Our target is 7-cyano-7-deazaguanine synthase from Desulforudis audaxviator.

Here is its sequence: MKGIVLLSGGLDSAVCLAFGVRSLEVALCLTADYGQLAAGREIAAAAALSAHYGIRHQVVELPFLREIDCSALTGRLGLPEPEEMELDDPVRSAETARQVWVPNRNGLLVNVAACYAEALGCERIIAGFNREEAQHFPDNSPQFLDAVNHSLAYSTLSGIRVISYTQQLDKAEIVALGQRLGLPWSLVWSCYRGGDEACGVCESCRRLERAKRSAGGVRV

And here is our starting minibinder: MVYSDAEDAELFAEGAARLDAERTRELIAEYERALAAARERGEEGFIPEEIRFLKAFLWVIERELAQ

Computed backbone of the complex, before any changes:
Amino acid sequence: MKGIVLLSGGLDSAVCLAFGVRSLEVALCLTADYGQLAAGREIAAAAALSAHYGIRHQVVELPFLREIDCSALTGRLGLPEPEEMELDDPVRSAETARQVWVPNRNGLLVNVAACYAEALGCERIIAGFNREEAQHFPDNSPQFLDAVNHSLAYSTLSGIRVISYTQQLDKAEIVALGQRLGLPWSLVWSCYRGGDEACGVCESCRRLERAKRSAGGVRV
Amino acid sequence: MVYSDAEDAELFAEGAARLDAERTRELIAEYERALAAARERGEEGFIPEEIRFLKAFLWVIERELAQ
Repeated sequence: MKGIVLLSGGLDSAVCLAFGVRSLEVALCLTADYGQLAAGREIAAAAALSAHYGIRHQVVELPFLREIDCSALTGRLGLPEPEEMELDDPVRSAETARQVWVPNRNGLLVNVAACYAEALGCERIIAGFNREEAQHFPDNSPQFLDAVNHSLAYSTLSGIRVISYTQQLDKAEIVALGQRLGLPWSLVWSCYRGGDEACGVCESCRRLERAKRSAGGVRV
Repeated sequence: MVYSDAEDAELFAEGAARLDAERTRELIAEYERALAAARERGEEGFIPEEIRFLKAFLWVIERELAQ
């Protein structure tokens, strides 16, 4: 069984890589550059993680997503800086989700990965979807996973399927799993800003810090 | 414990990654019986977390088998 990992260098994708190398042969780690603010740090983190596990790493550029200019992640709008108590507020969480939403991102990434997977003789695409993000981003949901796999049964001759080892886990559980897998935490980059250090104030940083406290002090 | 904490984490993760659905259900049932006994002593330990991970992985395995 061979697979491709959609590797952003963030927590979820890194944990799915660490799990995937124990479950199947990972033939490629694939990172998308769609003009996100953190692209340079994400690519560097993904390259370091791929090298750590001895896996080929490739970057695919999606320049048209930069031109759409509809997401705080690509820098045309300011990134939200929610307080921790706002992370679970349905109205504030929905507003933050809309601001960082990249149109059809996971739909596009899965289909790009399917091109590579079929060409390389892989049967699986490993994505880092999780239960917490599925509450706000429908392209992380189990329903999306089922729908894309139904589509891939027709759009690939070899019957490639997407799997997400973290689908039923929240961030704290993903941190705990990463600890059990011996994940090299220093190689992980989750911050949306892409500066020299994690900013500590974007939604990704806030959710990661909360998750670390819930998981009992995993060093990141 | 038979192993160190680091060895336990590695062995657990490898075991979980390679379990089939039948063996995963058996492990869940074993841990659920152990949890019932541990609760009578007021001593759950790590058992709820183990069950949670095994159930999450069973969900993935079953969807992979259901085509």

Every structure and binding effect we discuss is computed rather than measured, and could be mistaken.

## F12M, R18V, F53L and A56I

We compare each mutant with the reference, the best design so far. In binder helix 1, F12 grazes target R180 and R18 has no steady partner. In helix 3, F53 rests against target L169, E173, A176, L177 and R180, and binder A56 against target L169.

The sequence containing these four substitutions is predicted to bind more loosely, so we keep the start. No reliable pose emerges, and we cannot single out a culprit.

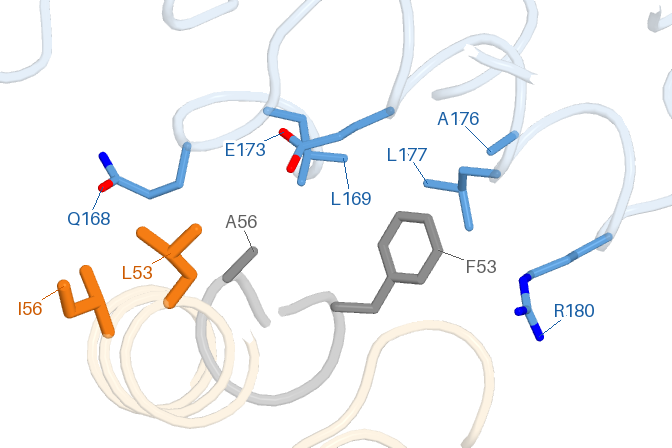
F53L and A56I are overlaid on the reference pose near target L169 and L177, with old side chains gray, new ones orange and target residues blue. Dashes in these pictures mark polar contacts in a single prediction; a bond that most other predictions lack is treated as absent in the text.

## A9I

Binder A9, in helix 1, lies against target R180. A9I is a predicted gain for binding, and becomes the reference.

Isoleucine keeps that partner, and its larger side chain plausibly covers more of the arginine's hydrocarbon stem. Elsewhere, binder R63 adds a hydrogen bond to the backbone of target P142.

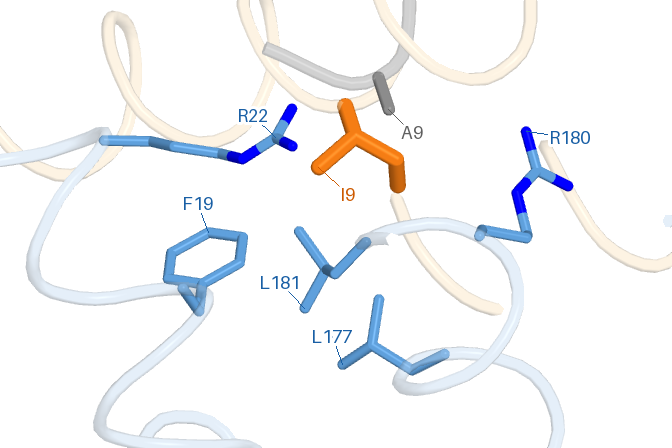
A9I appears near target R180 and L181, with the old binder overlaid on the new pose.

## F46L

In helix 3, binder F46 leans on target R219. Predicted affinity improves after F46L, so we carry it forward.

The leucine only brushes target R180, and that hydrogen bond to target P142 disappears. These contacts don't explain the gain.

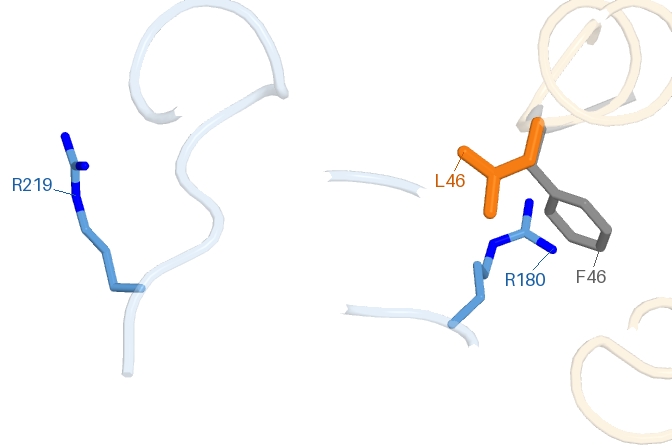
F46L is shown with target R180 and R219.

## W59S

Further along helix 3, binder W59 sits against target P142, Q167 and Q168. With W59S, the binder is predicted to hold the target far less tightly, so tryptophan stays.

The mutant cannot be placed with confidence. Serine is presumably much too small to replace a broad ring spread across a proline and two glutamines.

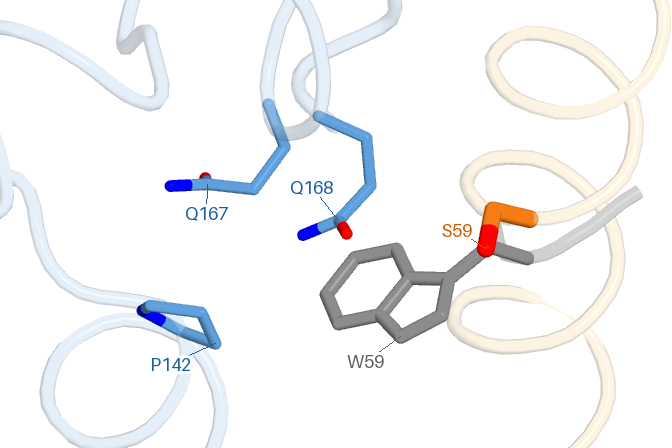
W59S is overlaid on the reference pose beside target P142, Q167 and Q168.

## E64W

Binder E64, late in helix 3, forms salt bridges with target R124 and R161 and touches I163. E64W sends computed affinity sharply down, and is dropped.

We have no dependable pose, but exchanging a negative charge for a bulky neutral ring probably costs both salt bridges.

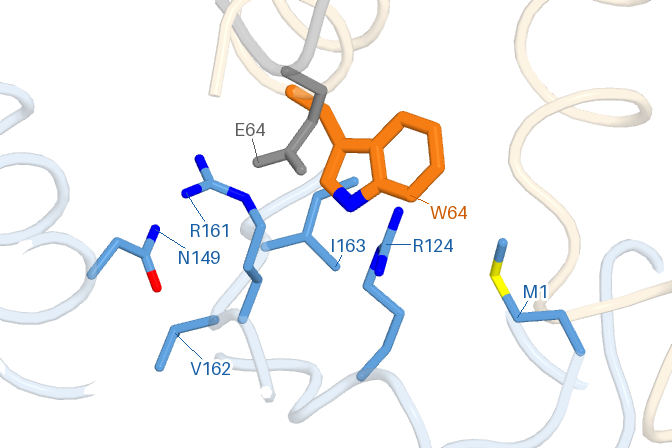
E64W is overlaid on the reference pose near target R124, R161 and I163.

## E10D, A16Y, F57L and R63Q

In binder helix 1, E10 pairs with target R22 and A16 touches target F19. In helix 3, F57 contacts target F19 and L177, while R63 pairs with target D146.

This set falls far short of the reference in predicted binding, and we leave it behind. Its pose is uncertain. Weakened salt bridges, crowding and lost aromatic packing could all contribute.

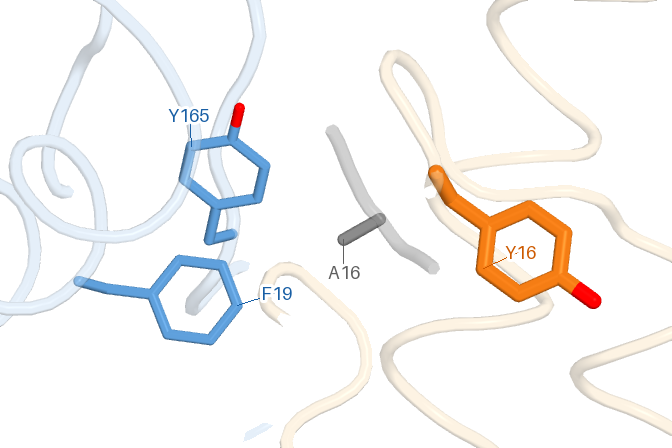
A16Y is overlaid on the reference pose beside target F19 and Y165.

## D5E, L19Q, L46W and E49Y

Binder D5 in helix 1 and L46 in helix 3 skim target R180, with which binder E49 forms a salt bridge. L19, in a binder loop, grazes target R124. The mutant containing all four substitutions is expected to bind more loosely, so the reference stands.

Both new rings reach target A176 and V218, and the tyrosine hydrogen-bonds to the backbone of target A215. The lost salt bridge may outweigh these additions, though no substitution is isolated. Notice that extra contact need not help.

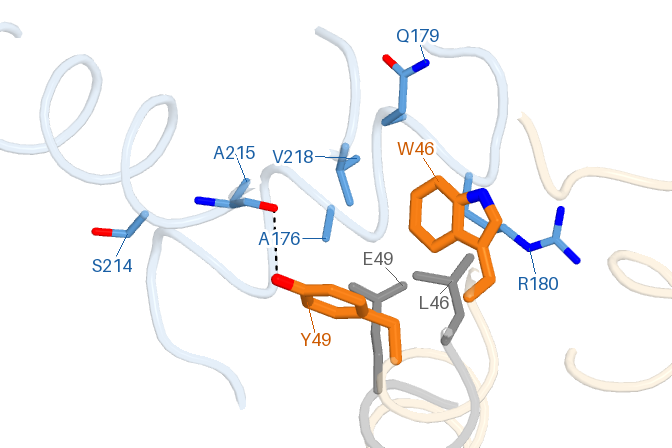
E49Y and L46W are shown with target A176, R180, A215 and V218.

## F57H

Binder F57 lies against two hydrophobic target residues, F19 and L177. F57H is a large predicted loss for binding, and is set aside.

Histidine keeps target F19 but loses L177, and binder I9 and A13 shed contacts too. A smaller, polar ring seems poorly suited to this greasy patch.

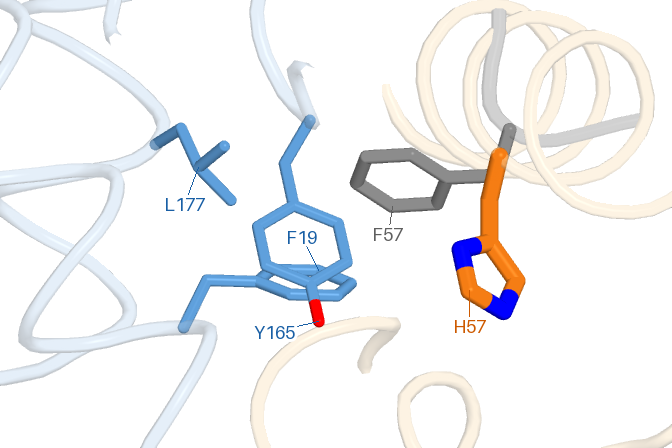
F57H is shown with target F19, Y165 and L177.

## F57L

Now leucine replaces that same phenylalanine, facing target F19 and L177. Modelled affinity after F57L is greatly reduced, so binder F57 remains.

No convincing pose results. Taken with histidine, this suggests that the site needs phenylalanine's reach and flat shape as well as its hydrophobicity.

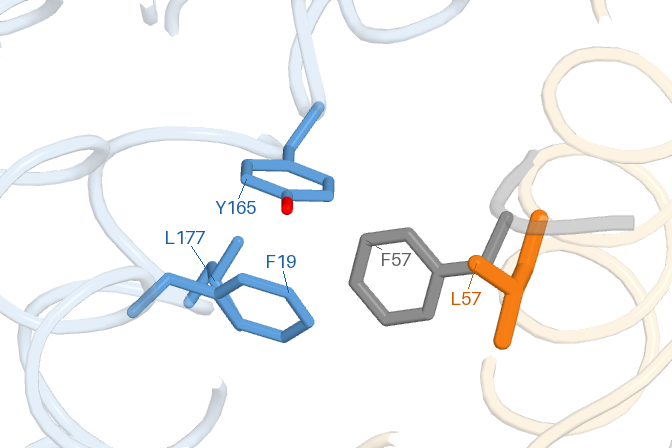
F57L is overlaid on the reference pose near target F19, Y165 and L177.

## W59H

We return to binder W59, against target P142, Q167 and Q168. With W59H, the modelled binder appears to bind much less tightly, and we keep the reference.

Its placement is unresolved. Histidine is aromatic, but like serine it probably covers too little of this surface.

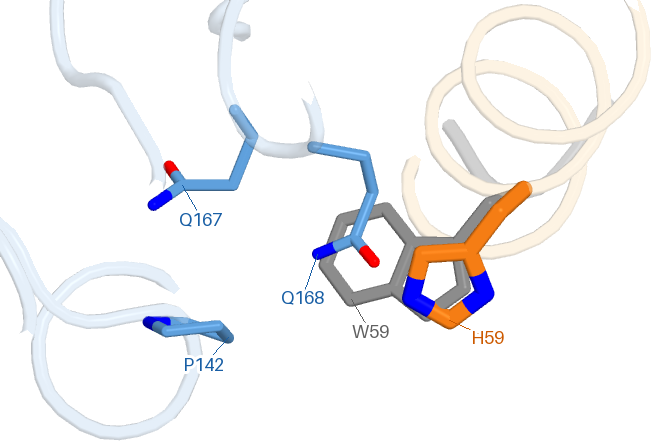
W59H is overlaid on the reference pose beside target P142, Q167 and Q168.

## A13Y

Binder A13, in helix 1, nestles against target F19 and R22, with a backbone hydrogen bond to target S23. Predicted affinity goes down with A13Y, so alanine stays.

Tyrosine trades those partners for target L181, which binder I9 no longer touches. The likely problem is a ring too large to let the helix sit as before.

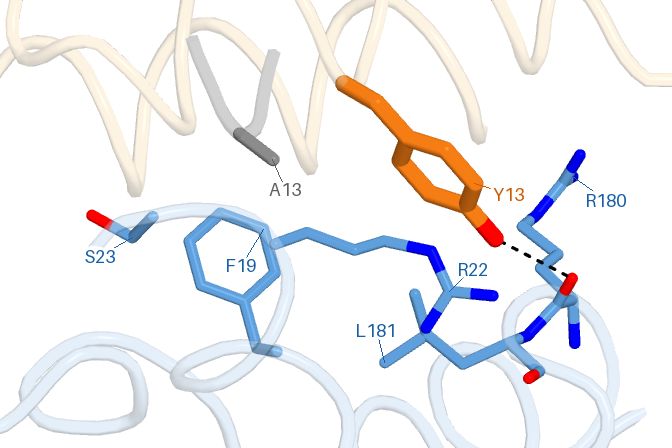
A13Y is shown with target F19, R22, S23 and L181.

## R52H

Binder R52, in helix 3, forms a salt bridge with target E173 and a hydrogen bond to the backbone of Q168, but also sits near the target's positive R131. R52H underperforms the reference by a wide margin in predicted binding, and is discarded.

Without a trustworthy pose, we can only infer that shorter, mostly neutral histidine sacrifices more attraction than it relieves repulsion.

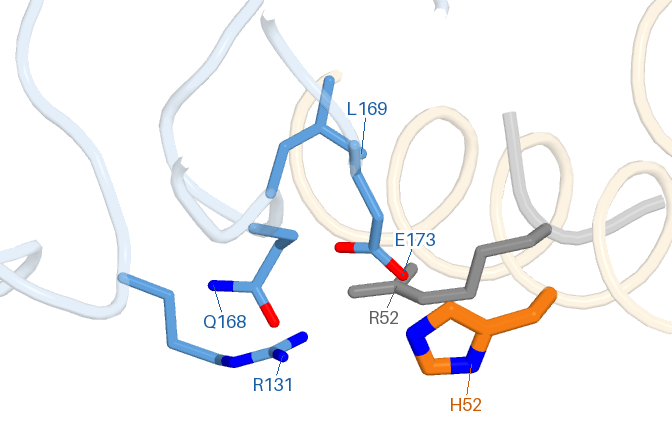
R52H is overlaid on the reference pose near target R131, Q168 and E173.

## F53L

Binder F53 currently touches target L169, E173, A176 and L177. The sequence containing F53L is predicted to bind more tightly, and becomes our reference.

Leucine retains only target L169, and binder E49 loses its salt bridge. Meanwhile, binder I9 reaches target L177, and binder A17 gains a backbone hydrogen bond to target R124. Perhaps the smaller side chain lets the helices resettle, but the contacts offer no clear explanation.

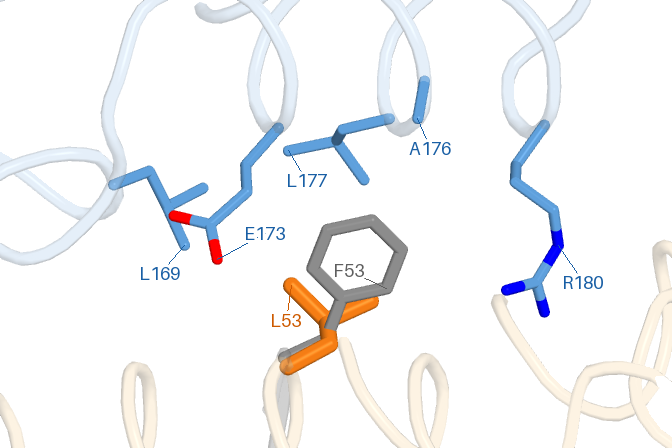
F53L is shown with target L169, E173, A176 and L177.

## L46D

At this point, binder L46 has no steady contact with the target. L46D is essentially binding-neutral in the prediction, and we retain leucine.

Aspartate finds no partner either, which probably explains why so different a side chain matters so little.

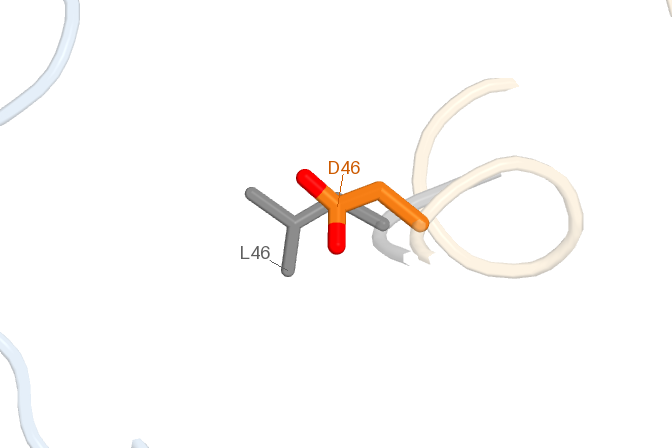
L46D is shown with no target residue close enough to draw.

## F12M

Back in helix 1, binder F12 makes only glancing contact with target R180. Computed affinity improves after F12M, and we keep it.

Methionine settles against target F19, perhaps because its flexible chain fits where a rigid ring cannot. Binder I9 and A13 also pick up target R22. Since F12M and F53L each help separately, suspicion for our first mutant shifts toward R18V or A56I, although the background sequence differs.

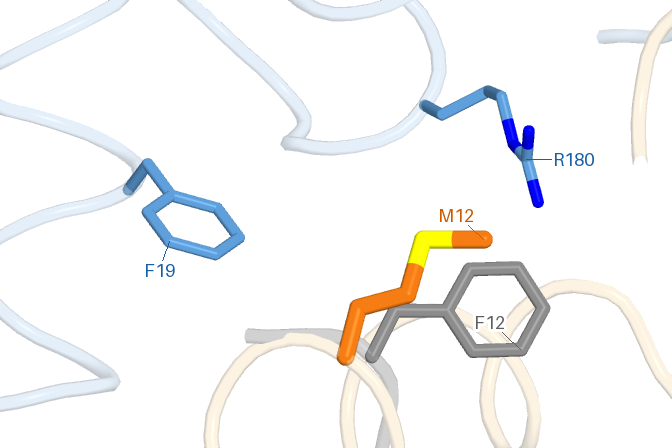
F12M is shown with target F19 and R180.

## M1V, F57L, W59Y and R63Q

M1, at the binder's tip, touches target R219. Binder F57 contacts target F19, Y165 and L177; binder W59 covers target P142, Q167 and Q168; and binder R63 pairs with target D146. With these substitutions, the binder is expected to bind far less tightly, so none is kept.

There is no clear pose. F57L, already damaging alone, may be enough to explain this, so we cannot judge the others.

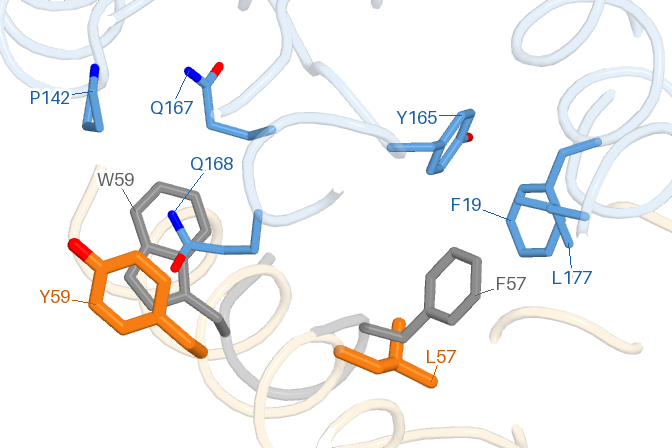
F57L and W59Y are overlaid on the reference pose near target F19, P142, Q168 and L177.

## D5S, D8L, E50D and L53F

Binder D5 and D8 in helix 1 and E50 in helix 3 all form salt bridges with target R219, and D5 and E50 also pair with target R180. Binder L53 touches target L169. Predicted affinity goes up with this set, and it becomes the reference.

All four new side chains meet target R180: S5 by a hydrogen bond, L8 only lightly, D50 by a salt bridge and F53 by packing, which extends to target E173, A176 and L177. Binder E49 regains its salt bridge, while contacts with target R219 fall away. Gathering around R180 may be the advantage, but we cannot credit phenylalanine alone, especially as the reverse substitution helps earlier.

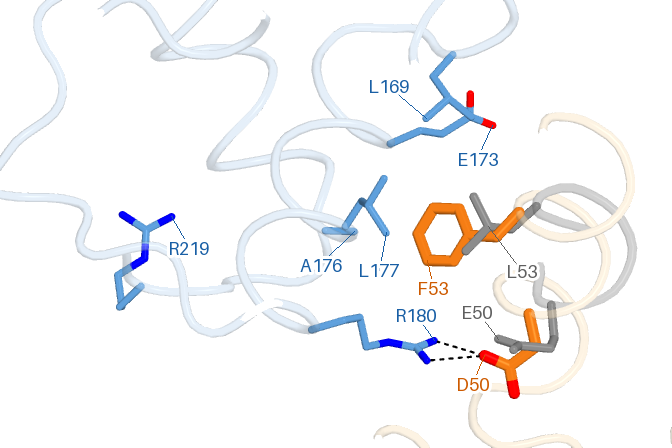
L53F and E50D are shown with target L169, L177, R180 and R219.

## What this target wants

That mutant is our best overall, with far better predicted binding than the start. It carries D5S, D8L, A9I, F12M, F46L and E50D.

Its sequence is: MVYSSAELIELMAEGAARLDAERTRELIAEYERALAAARERGEEGLIPEDIRFLKAFLWVIERELAQ

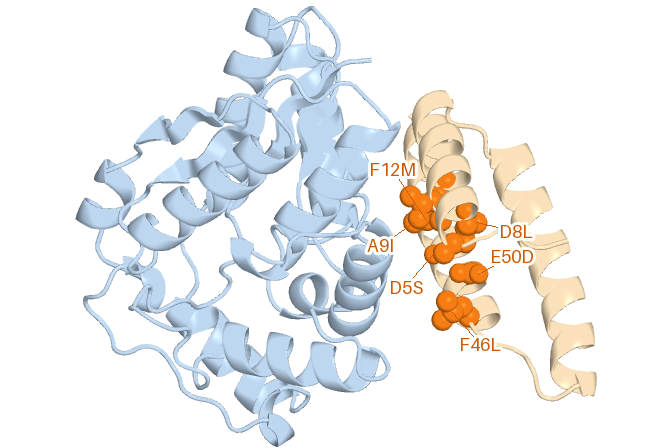
The final complex shows the target in pale blue and the binder in pale orange, with side chains that differ from the start as orange spheres.

The predictions favor two aromatic anchors on binder helix 3: phenylalanine at 57, against target F19, Y165 and L177, and tryptophan at 59, against target P142, Q167 and Q168. Around them they favor complementary charges, above all binder R52 for target E173 and binder E64 for target R124. Acids at binder 49 and 50 pair with target R180, though neither is tested alone.

On binder helix 1, they favor hydrophobic isoleucine at 9 and methionine at 12, with a small alanine at 13. Position 53 takes leucine or phenylalanine depending on context, and 46 accepts leucine or aspartate.

By these predictions, we should avoid shrinking the aromatic anchors, removing the charges at 52 and 64, or crowding position 13.